Side-chain swaps in a minibinder against a Knr4/Smi1-like protein

The target was a Knr4/Smi1-like domain-containing protein from Actinomycetes.

Target sequence: MGGVWAGVRERVLALRAAPNRRAVFGAYFKECGHGFALRPVLTEEQVEAVERRRGVTFPAEYRAFLLEVGAGGAGPDYGLFPVDPGEDAAPSGTDADADADTDADTDADIDTAPPLFRPERTAEWEEHQSAEPQRSAYGDTAGEAARFRADHAAWDARDDELLAALTDGALYVSEQGCAYYTLLALTGPERGTMWHDARAAAEGVIPVELAGSAERVTFAQWYVHWLTIAERRAWEEPARKEAGA

Starting binder sequence: GEEEQKRELIAFIKHKESFESNLSSYRQKKFVERVKKEFPFLSEEYIESLFYEDEDGNYKLNQAKLQ

Co-folded model of the target and the binder:
Amino acid sequence: MGGVWAGVRERVLALRAAPNRRAVFGAYFKECGHGFALRPVLTEEQVEAVERRRGVTFPAEYRAFLLEVGAGGAGPDYGLFPVDPGEDAAPSGTDADADADTDADTDADIDTAPPLFRPERTAEWEEHQSAEPQRSAYGDTAGEAARFRADHAAWDARDDELLAALTDGALYVSEQGCAYYTLLALTGPERGTMWHDARAAAEGVIPVELAGSAERVTFAQWYVHWLTIAERRAWEEPARKEAGA
Amino acid sequence: GEEEQKRELIAFIKHKESFESNLSSYRQKKFVERVKKEFPFLSEEYIESLFYEDEDGNYKLNQAKLQ
Repeated sequence: MGGVWAGVRERVLALRAAPNRRAVFGAYFKECGHGFALRPVLTEEQVEAVERRRGVTFPAEYRAFLLEVGAGGAGPDYGLFPVDPGEDAAPSGTDADADADTDADTDADIDTAPPLFRPERTAEWEEHQSAEPQRSAYGDTAGEAARFRADHAAWDARDDELLAALTDGALYVSEQGCAYYTLLALTGPERGTMWHDARAAAEGVIPVELAGSAERVTFAQWYVHWLTIAERRAWEEPARKEAGA
Repeated sequence: GEEEQKRELIAFIKHKESFESNLSSYRQKKFVERVKKEFPFLSEEYIESLFYEDEDGNYKLNQAKLQ
């Protein structure tokens, strides 16, 4: 009797032969399509080295995924970011262009405990948005204009702090497109659950929801849900004959 | 090409719709602005045609255009 990942690597790789495989979103999308490929699994020693280097402890389901399914590749959306057992703290070759500001925060990761994932900060950030100084609340004098600029600069600095903190304690696992990402909570009460990084659309960090349920979604639930849908779609007959109807 | 980008955008919007139950109408407007940045070879007019602005100023998906 295998664990949650038993047979999953084989199921994913089999989709490369499915007649309707190109209908699965993200699978064959030019430069970012995963093509149902999976990187090799990691050894226990390699996972430990990655955890030590990044200063994190992976949630159990994700850790087991790396050992049993693969260290990146096929998955929801455009697929999972690779986990390289040999890479230093330098930015990886996984094209993290939308994450450039995230890379600036890695300088202390080796020597400190990972920060707490605090999803309630999205509501705090939203409240801060409602408090943005408005020019119309200030008078027309040079002194009033200077006061507005100072207040707005302070507001903006706090806004930057709140935005940067929204992804503390989370791991980027997948990209969705249009600068949306999928996060795995690494710390705190939400550890092991999946979240959207929707900051690019001014949504903050919000929980992944599947099938209209508000229940928290774990990494294994997120991945297997995708795989089940991908299998149904990929093994359908392609819609080529519809033109004759 | 332009037609490929149109197909990619439609596929992305349809895929994203399954996760947008968490998004506010205000956030739909910000989403449209991000789409314009990510698909620079599509005209803003085409991108905007996939949405409409409701009476409260919120953007909604034009479902007829996504068929």

All structures here were computed, so every effect on binding is a prediction and not a measurement.

Variant 1. Glu4Trp in the binder's first helix and Arg27Asn in its second were together disfavored by the calculation. Glu4 had formed a salt bridge with target Lys30, while Arg27 had paired with target Glu126 and hydrogen-bonded to the backbone of target Ala202. The variant could not be placed reliably, perhaps because neutral side chains could replace neither charge pair. The starting binder remained the working design.

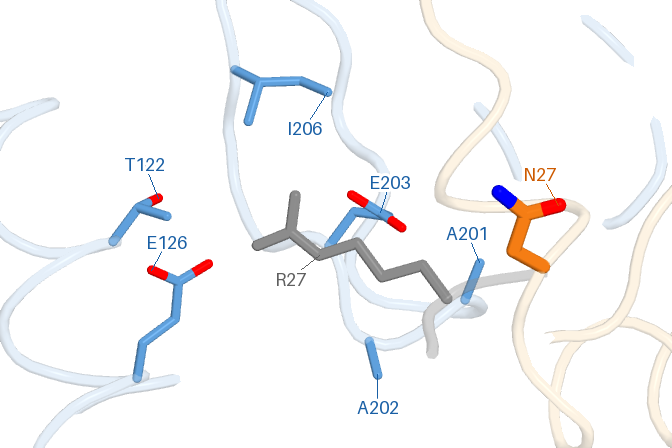
Arg27Asn is overlaid on the earlier pose, with the old side chain gray, the new one orange, and target residues including Glu126, Ala202 and Glu203 blue. Here and below, any dashes link polar atoms that lie close in one sampled model; the text goes by what most predictions agree on, which may be fewer bonds.

Variant 2. With His15Met and Phe19Lys, both in the first helix, predicted affinity was lower. His15 had rested against target Phe25 and hydrogen-bonded to target Asp77, and Phe19 had lain against target His196. Methionine lacks histidine's hydrogen-bond donor, and lysine puts a charge where a nonpolar ring had been. Either could have mattered, but no dependable complex emerged, and neither swap was kept.

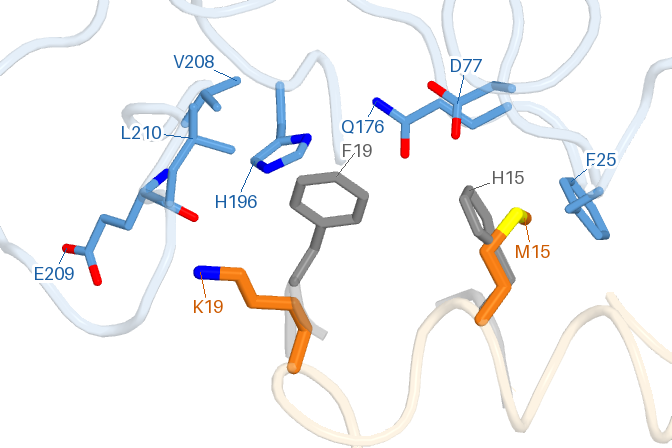
His15Met and Phe19Lys are superimposed on the earlier pose near target Phe25, Asp77 and His196.

Variant 3. The calculation disfavored Glu8Gly in the first helix combined with Tyr26Phe in the second, and the pair was dropped. Glu8 had leaned on target Phe29, whereas Tyr26 had only grazed target Ala202. The new binding geometry was uncertain. Glycine removes the side chain and tends to loosen a helix, which offered a plausible, though unisolated, cause.

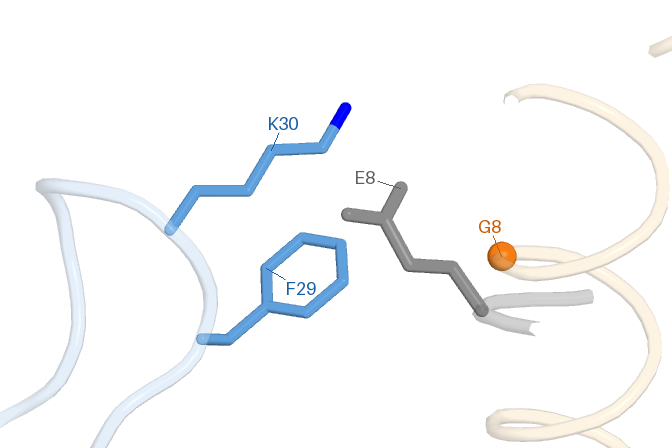
Glu8Gly is shown beside target Phe29 and Lys30.

Variant 4. Ser18Val in the first helix and Asn22Glu in the following loop lowered predicted affinity and were set aside. Ser18 had made no lasting contact, but Asn22 had hydrogen-bonded to the backbone of target Pro207 and touched target Glu209. Glutamate cannot donate that bond and might have been repelled by Glu209, although the model was too uncertain to show this.

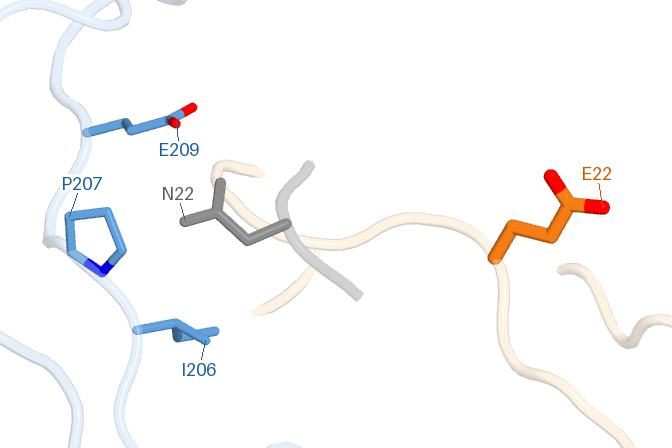
Asn22Glu is laid over the earlier pose with target Ile206, Pro207 and Glu209.

Variant 5. His15Arg in the first helix, paired with Leu23Pro in the loop, was disfavored by the calculation and not retained. Arginine could in principle pair with target Asp77, but might not have fitted against target Phe25 as the histidine ring had. Leu23 had only brushed target Tyr180, Glu203 and Ile206, so any harm from proline may have come from restricting the backbone. No trustworthy arrangement was found to distinguish these possibilities.

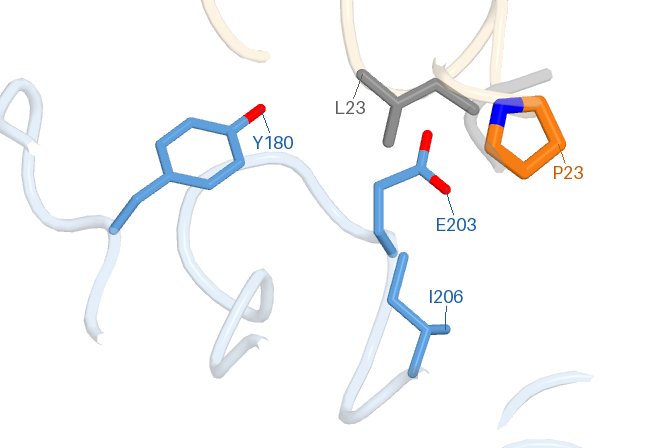
Leu23Pro is overlaid on the earlier pose near target Tyr180, Glu203 and Ile206.

Variant 6. For Ser24Lys in the loop and Arg34Phe in the second helix, predicted affinity was lower, leaving the working design unchanged. Ser24 had no steady partner, while Arg34 had touched target Cys178 and Ala200 and hydrogen-bonded to the Cys178 backbone. A phenyl ring cannot supply that bond, which may help explain why the variant found no convincing placement.

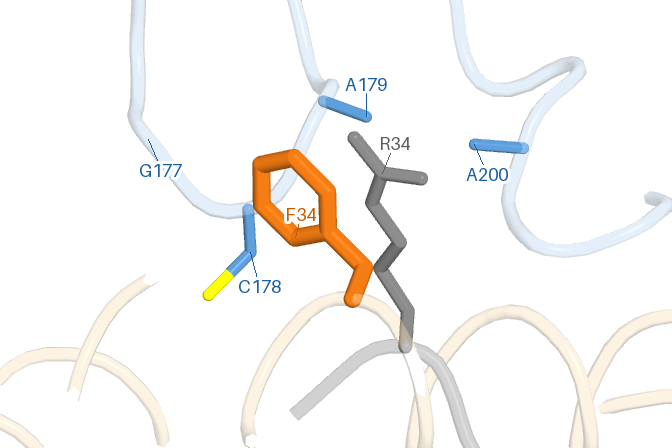
Arg34Phe is shown with target Gly177, Cys178, Ala179 and Ala200.

Variant 7. Phe12Trp and Phe19Leu, both in the first helix, were strongly favored by the calculation and entered the working design. Trp12 kept phenylalanine's contacts with target Phe25, Gly177 and Cys178, reached target Tyr180, and hydrogen-bonded to the backbone of target Gln176. Tryptophan's broader ring and NH donor probably suited this patch of aromatic side chains and exposed backbone. Leu19 stayed against target His196 and also met Tyr180. The binder shifted, so that its Arg34 gained a bond to the backbone of target Ala200, while its Lys30 and Phe31 lost their packing against target Ala202 and Tyr180, respectively. Neither swap could be credited alone.

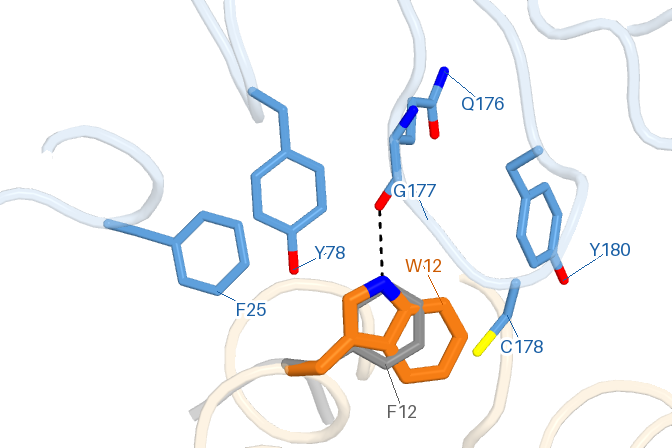
Phe12Trp is shown among target residues including Phe25, Gln176, Cys178 and Tyr180.

Variant 8. Arg34Gly and Glu38Tyr, a turn apart in the second helix, gave much lower predicted affinity and were discarded. Arg34 had hydrogen-bonded to the target backbone at Cys178 and Ala200. Glu38 had also bonded to the Cys178 backbone and formed a salt bridge with target Lys30. The variant had no well-defined binding mode, plausibly because two holds on the same target loop were disturbed at once.

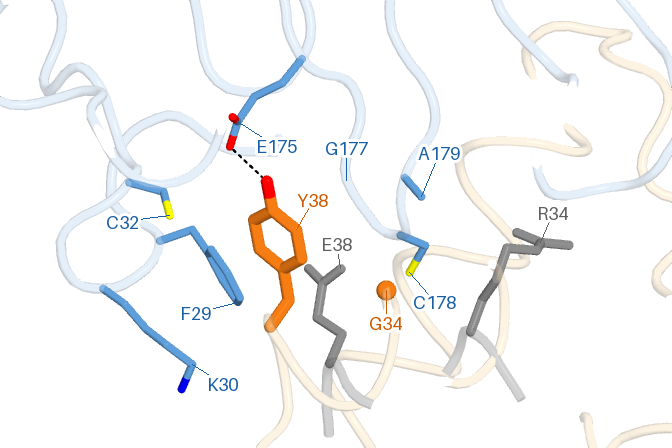
Arg34Gly and Glu38Tyr appear with target Lys30, Glu175, Gly177, Cys178 and Ala179.

Variant 9. With Leu19Arg in the first helix and Lys30His in the second, predicted affinity fell sharply, and the working design stood. Leu19 had nestled against target Tyr180 and His196, while binder Lys30 had scarcely reached target Ala200. The new contacts could not be established. Taken with the lysine in variant 2, the result suggested that a long, positive side chain did not suit position 19.

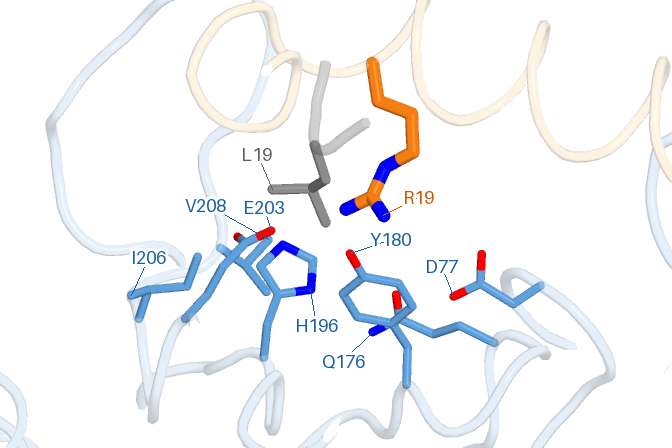
Leu19Arg is superimposed on the earlier pose near target Gln176, Tyr180, His196 and Ile206.

Variant 10. Glu8Gln in the first helix and Tyr26Arg in the second were strongly disfavored by the calculation and left behind. Glu8 had lain against target Phe29 and Lys30, and Tyr26 against target Ala202. The swaps removed a negative charge and replaced an aromatic ring with a positive group. No reliable complex resulted, and these modest earlier contacts did not explain the size of the drop.

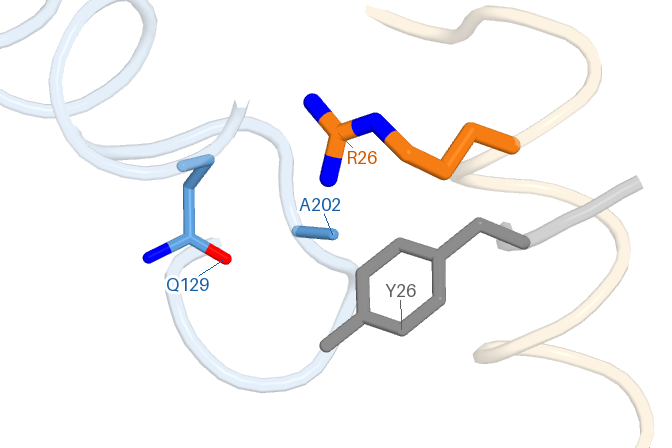
Tyr26Arg is laid over the earlier pose beside target Gln129 and Ala202.

Variant 11. The first-helix swaps Trp12Ser and Lys16His made predicted affinity far lower and were not kept. Trp12 had spanned target Phe25, Gly177, Cys178 and Tyr180, and Lys16 had hydrogen-bonded to target Gln176. Serine was probably too small to cover that surface, and histidine may have lacked lysine's reach. The binder's position remained unresolved.

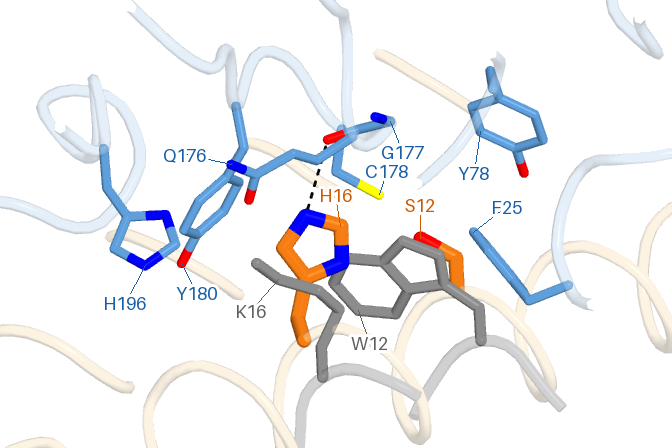
Trp12Ser and Lys16His are shown with target Phe25, Gln176, Cys178 and Tyr180.

Variant 12. Trp12Thr in the first helix, together with Phe39Glu in the loop after the second, was strongly disfavored by the calculation and dropped. Phe39 had made only glancing contact with target Lys30 and Cys178, whereas threonine gave up the broad ring that had bridged target Phe25 and Tyr180. As with serine, no credible placement emerged, consistent with a need for bulk at position 12.

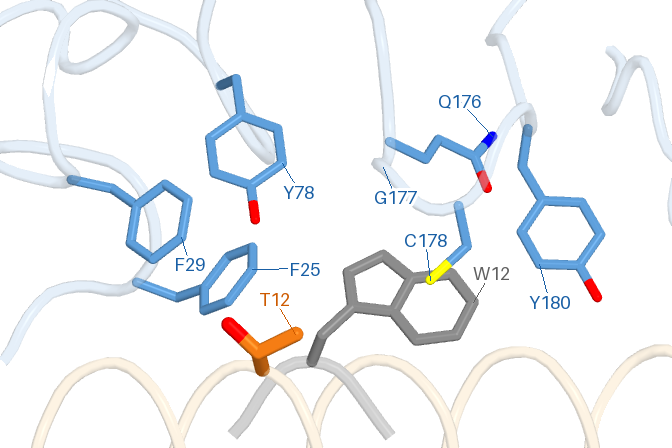
Trp12Thr appears among target Phe25, Gln176, Gly177, Cys178 and Tyr180.

Variant 13. Tyr26Leu and Arg34Lys in the second helix gave much lower predicted affinity, so the working design was unchanged. Tyr26 had touched target Ala202, and Arg34 had bonded to the target backbone at Cys178 and Ala200. Lysine preserves the charge but lacks arginine's flat array of hydrogen-bond donors. That difference may have mattered, but with the complex poorly defined, so might the loss of the tyrosine ring.

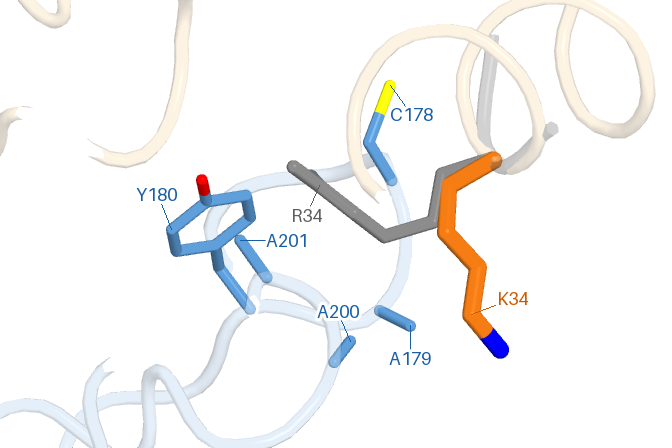
Arg34Lys is shown near target Cys178, Ala179, Ala200 and Ala201.

Variant 14. Glu20Val in the first helix and Arg34Asn in the second gave higher predicted affinity, and both joined the working design. Val20 lost glutamate's hydrogen bond to target Tyr180 and only skimmed that residue. Asn34 gave up the bond to target Cys178 but kept contact with target Ala179 and the bond to the backbone of target Ala200, suggesting that a compact, neutral amide sufficed there. Elsewhere, binder Lys16 gained a salt bridge with target Asp77, which may have helped offset the lost bonds.

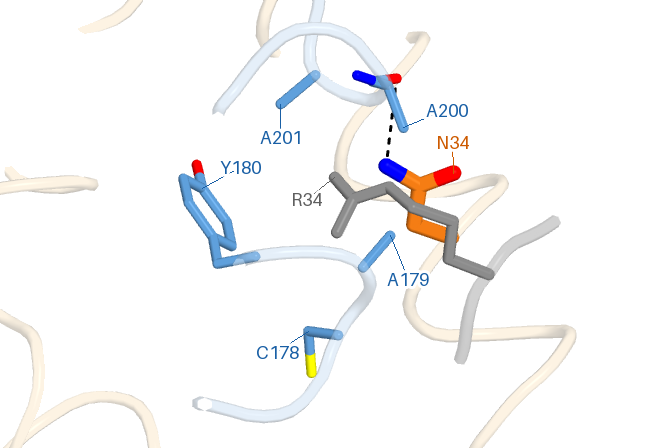
Arg34Asn is shown beside target Cys178, Ala179, Tyr180 and Ala200.

Variant 15. Lys16Arg in the first helix and Asn34Phe in the second were strongly disfavored by the calculation and not carried forward. Arg16 reproduced lysine's salt bridge with target Asp77 and hydrogen bond to target Gln176. Phe34 lay against target Cys178, Ala179 and Ala200 but lost the backbone hydrogen bond, and binder Glu38 lost its hold on Cys178. A bulky ring without a donor may have disrupted this patch, in keeping with variant 6, although a cost from Arg16 could not be excluded.

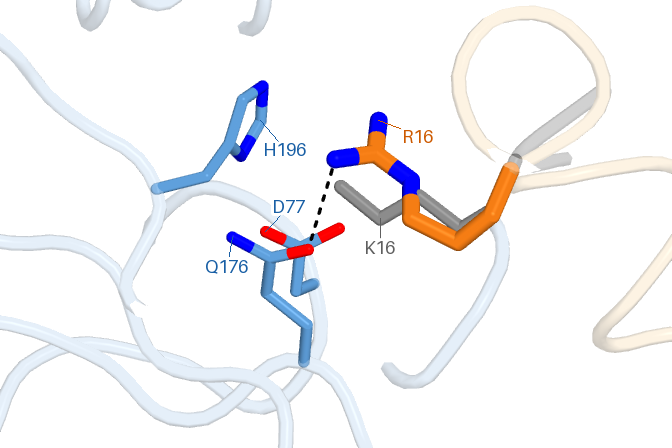
Lys16Arg appears with target Asp77, Gln176 and His196.

Variant 16. With Glu8Arg in the first helix and Phe31Leu in the second, predicted affinity was higher, and both swaps entered the working design. Arg8 stayed against target Phe29 but gave up the salt bridge with target Lys30, which was apparently dispensable. Leu31 settled against target Tyr180, which Phe31 had hardly reached, and binder Phe39 gained contact with target Cys178. Closer nonpolar packing may have outweighed the lost charge pair, though the two swaps were not separated.

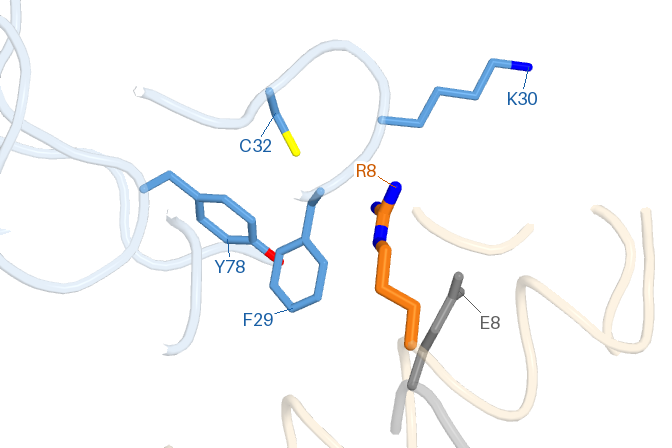
Glu8Arg is shown with target Phe29, Lys30, Cys32 and Tyr78.

Variant 16 ranked best overall, with far higher predicted affinity than the starting binder and a confidently modeled interface. It carried Glu8Arg, Phe12Trp, Phe19Leu, Glu20Val, Phe31Leu and Arg34Asn.

Final binder sequence: GEEEQKRRLIAWIKHKESLVSNLSSYRQKKLVENVKKEFPFLSEEYIESLFYEDEDGNYKLNQAKLQ

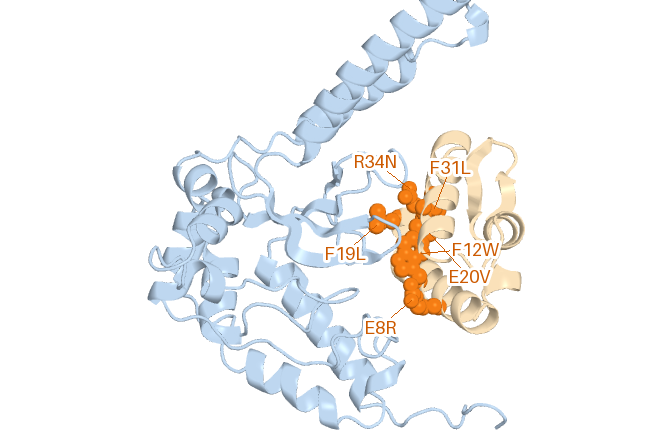
The whole final complex is shown with the target pale blue, the binder pale orange, and side chains that differ from the start as orange spheres.

Because swaps always came in pairs, the preferences at single positions remained inferences. In the binder's first helix, the predictions favored a large aromatic donor, tryptophan, at position 12, against target Phe25 and the stretch from Gln176 to Tyr180. They favored leucine at binder position 19, and at 31 in the second helix, both meeting target Tyr180. Binder His15 and Lys16 supplied polar links to target Asp77, with Lys16 also reaching target Gln176, while a long side chain at position 8 covered target Phe29.

In the second helix, the predictions favored a planar hydrogen-bond donor at position 34, with asparagine bonding to the backbone of target Ala200 in the best design. That design retained binder Tyr26 against target Gln129 and Ala202, a positive Arg27 paired with target Glu126 and Glu203, and Glu38 bonded to the backbone of target Cys178 despite the like charge of target Glu175 nearby. The calculations argued against combinations that put small residues at binder position 12, positive charges at 19, or phenylalanine, glycine or lysine at 34, and against those that replaced His15, Lys16, Tyr26, Arg27 or Glu38.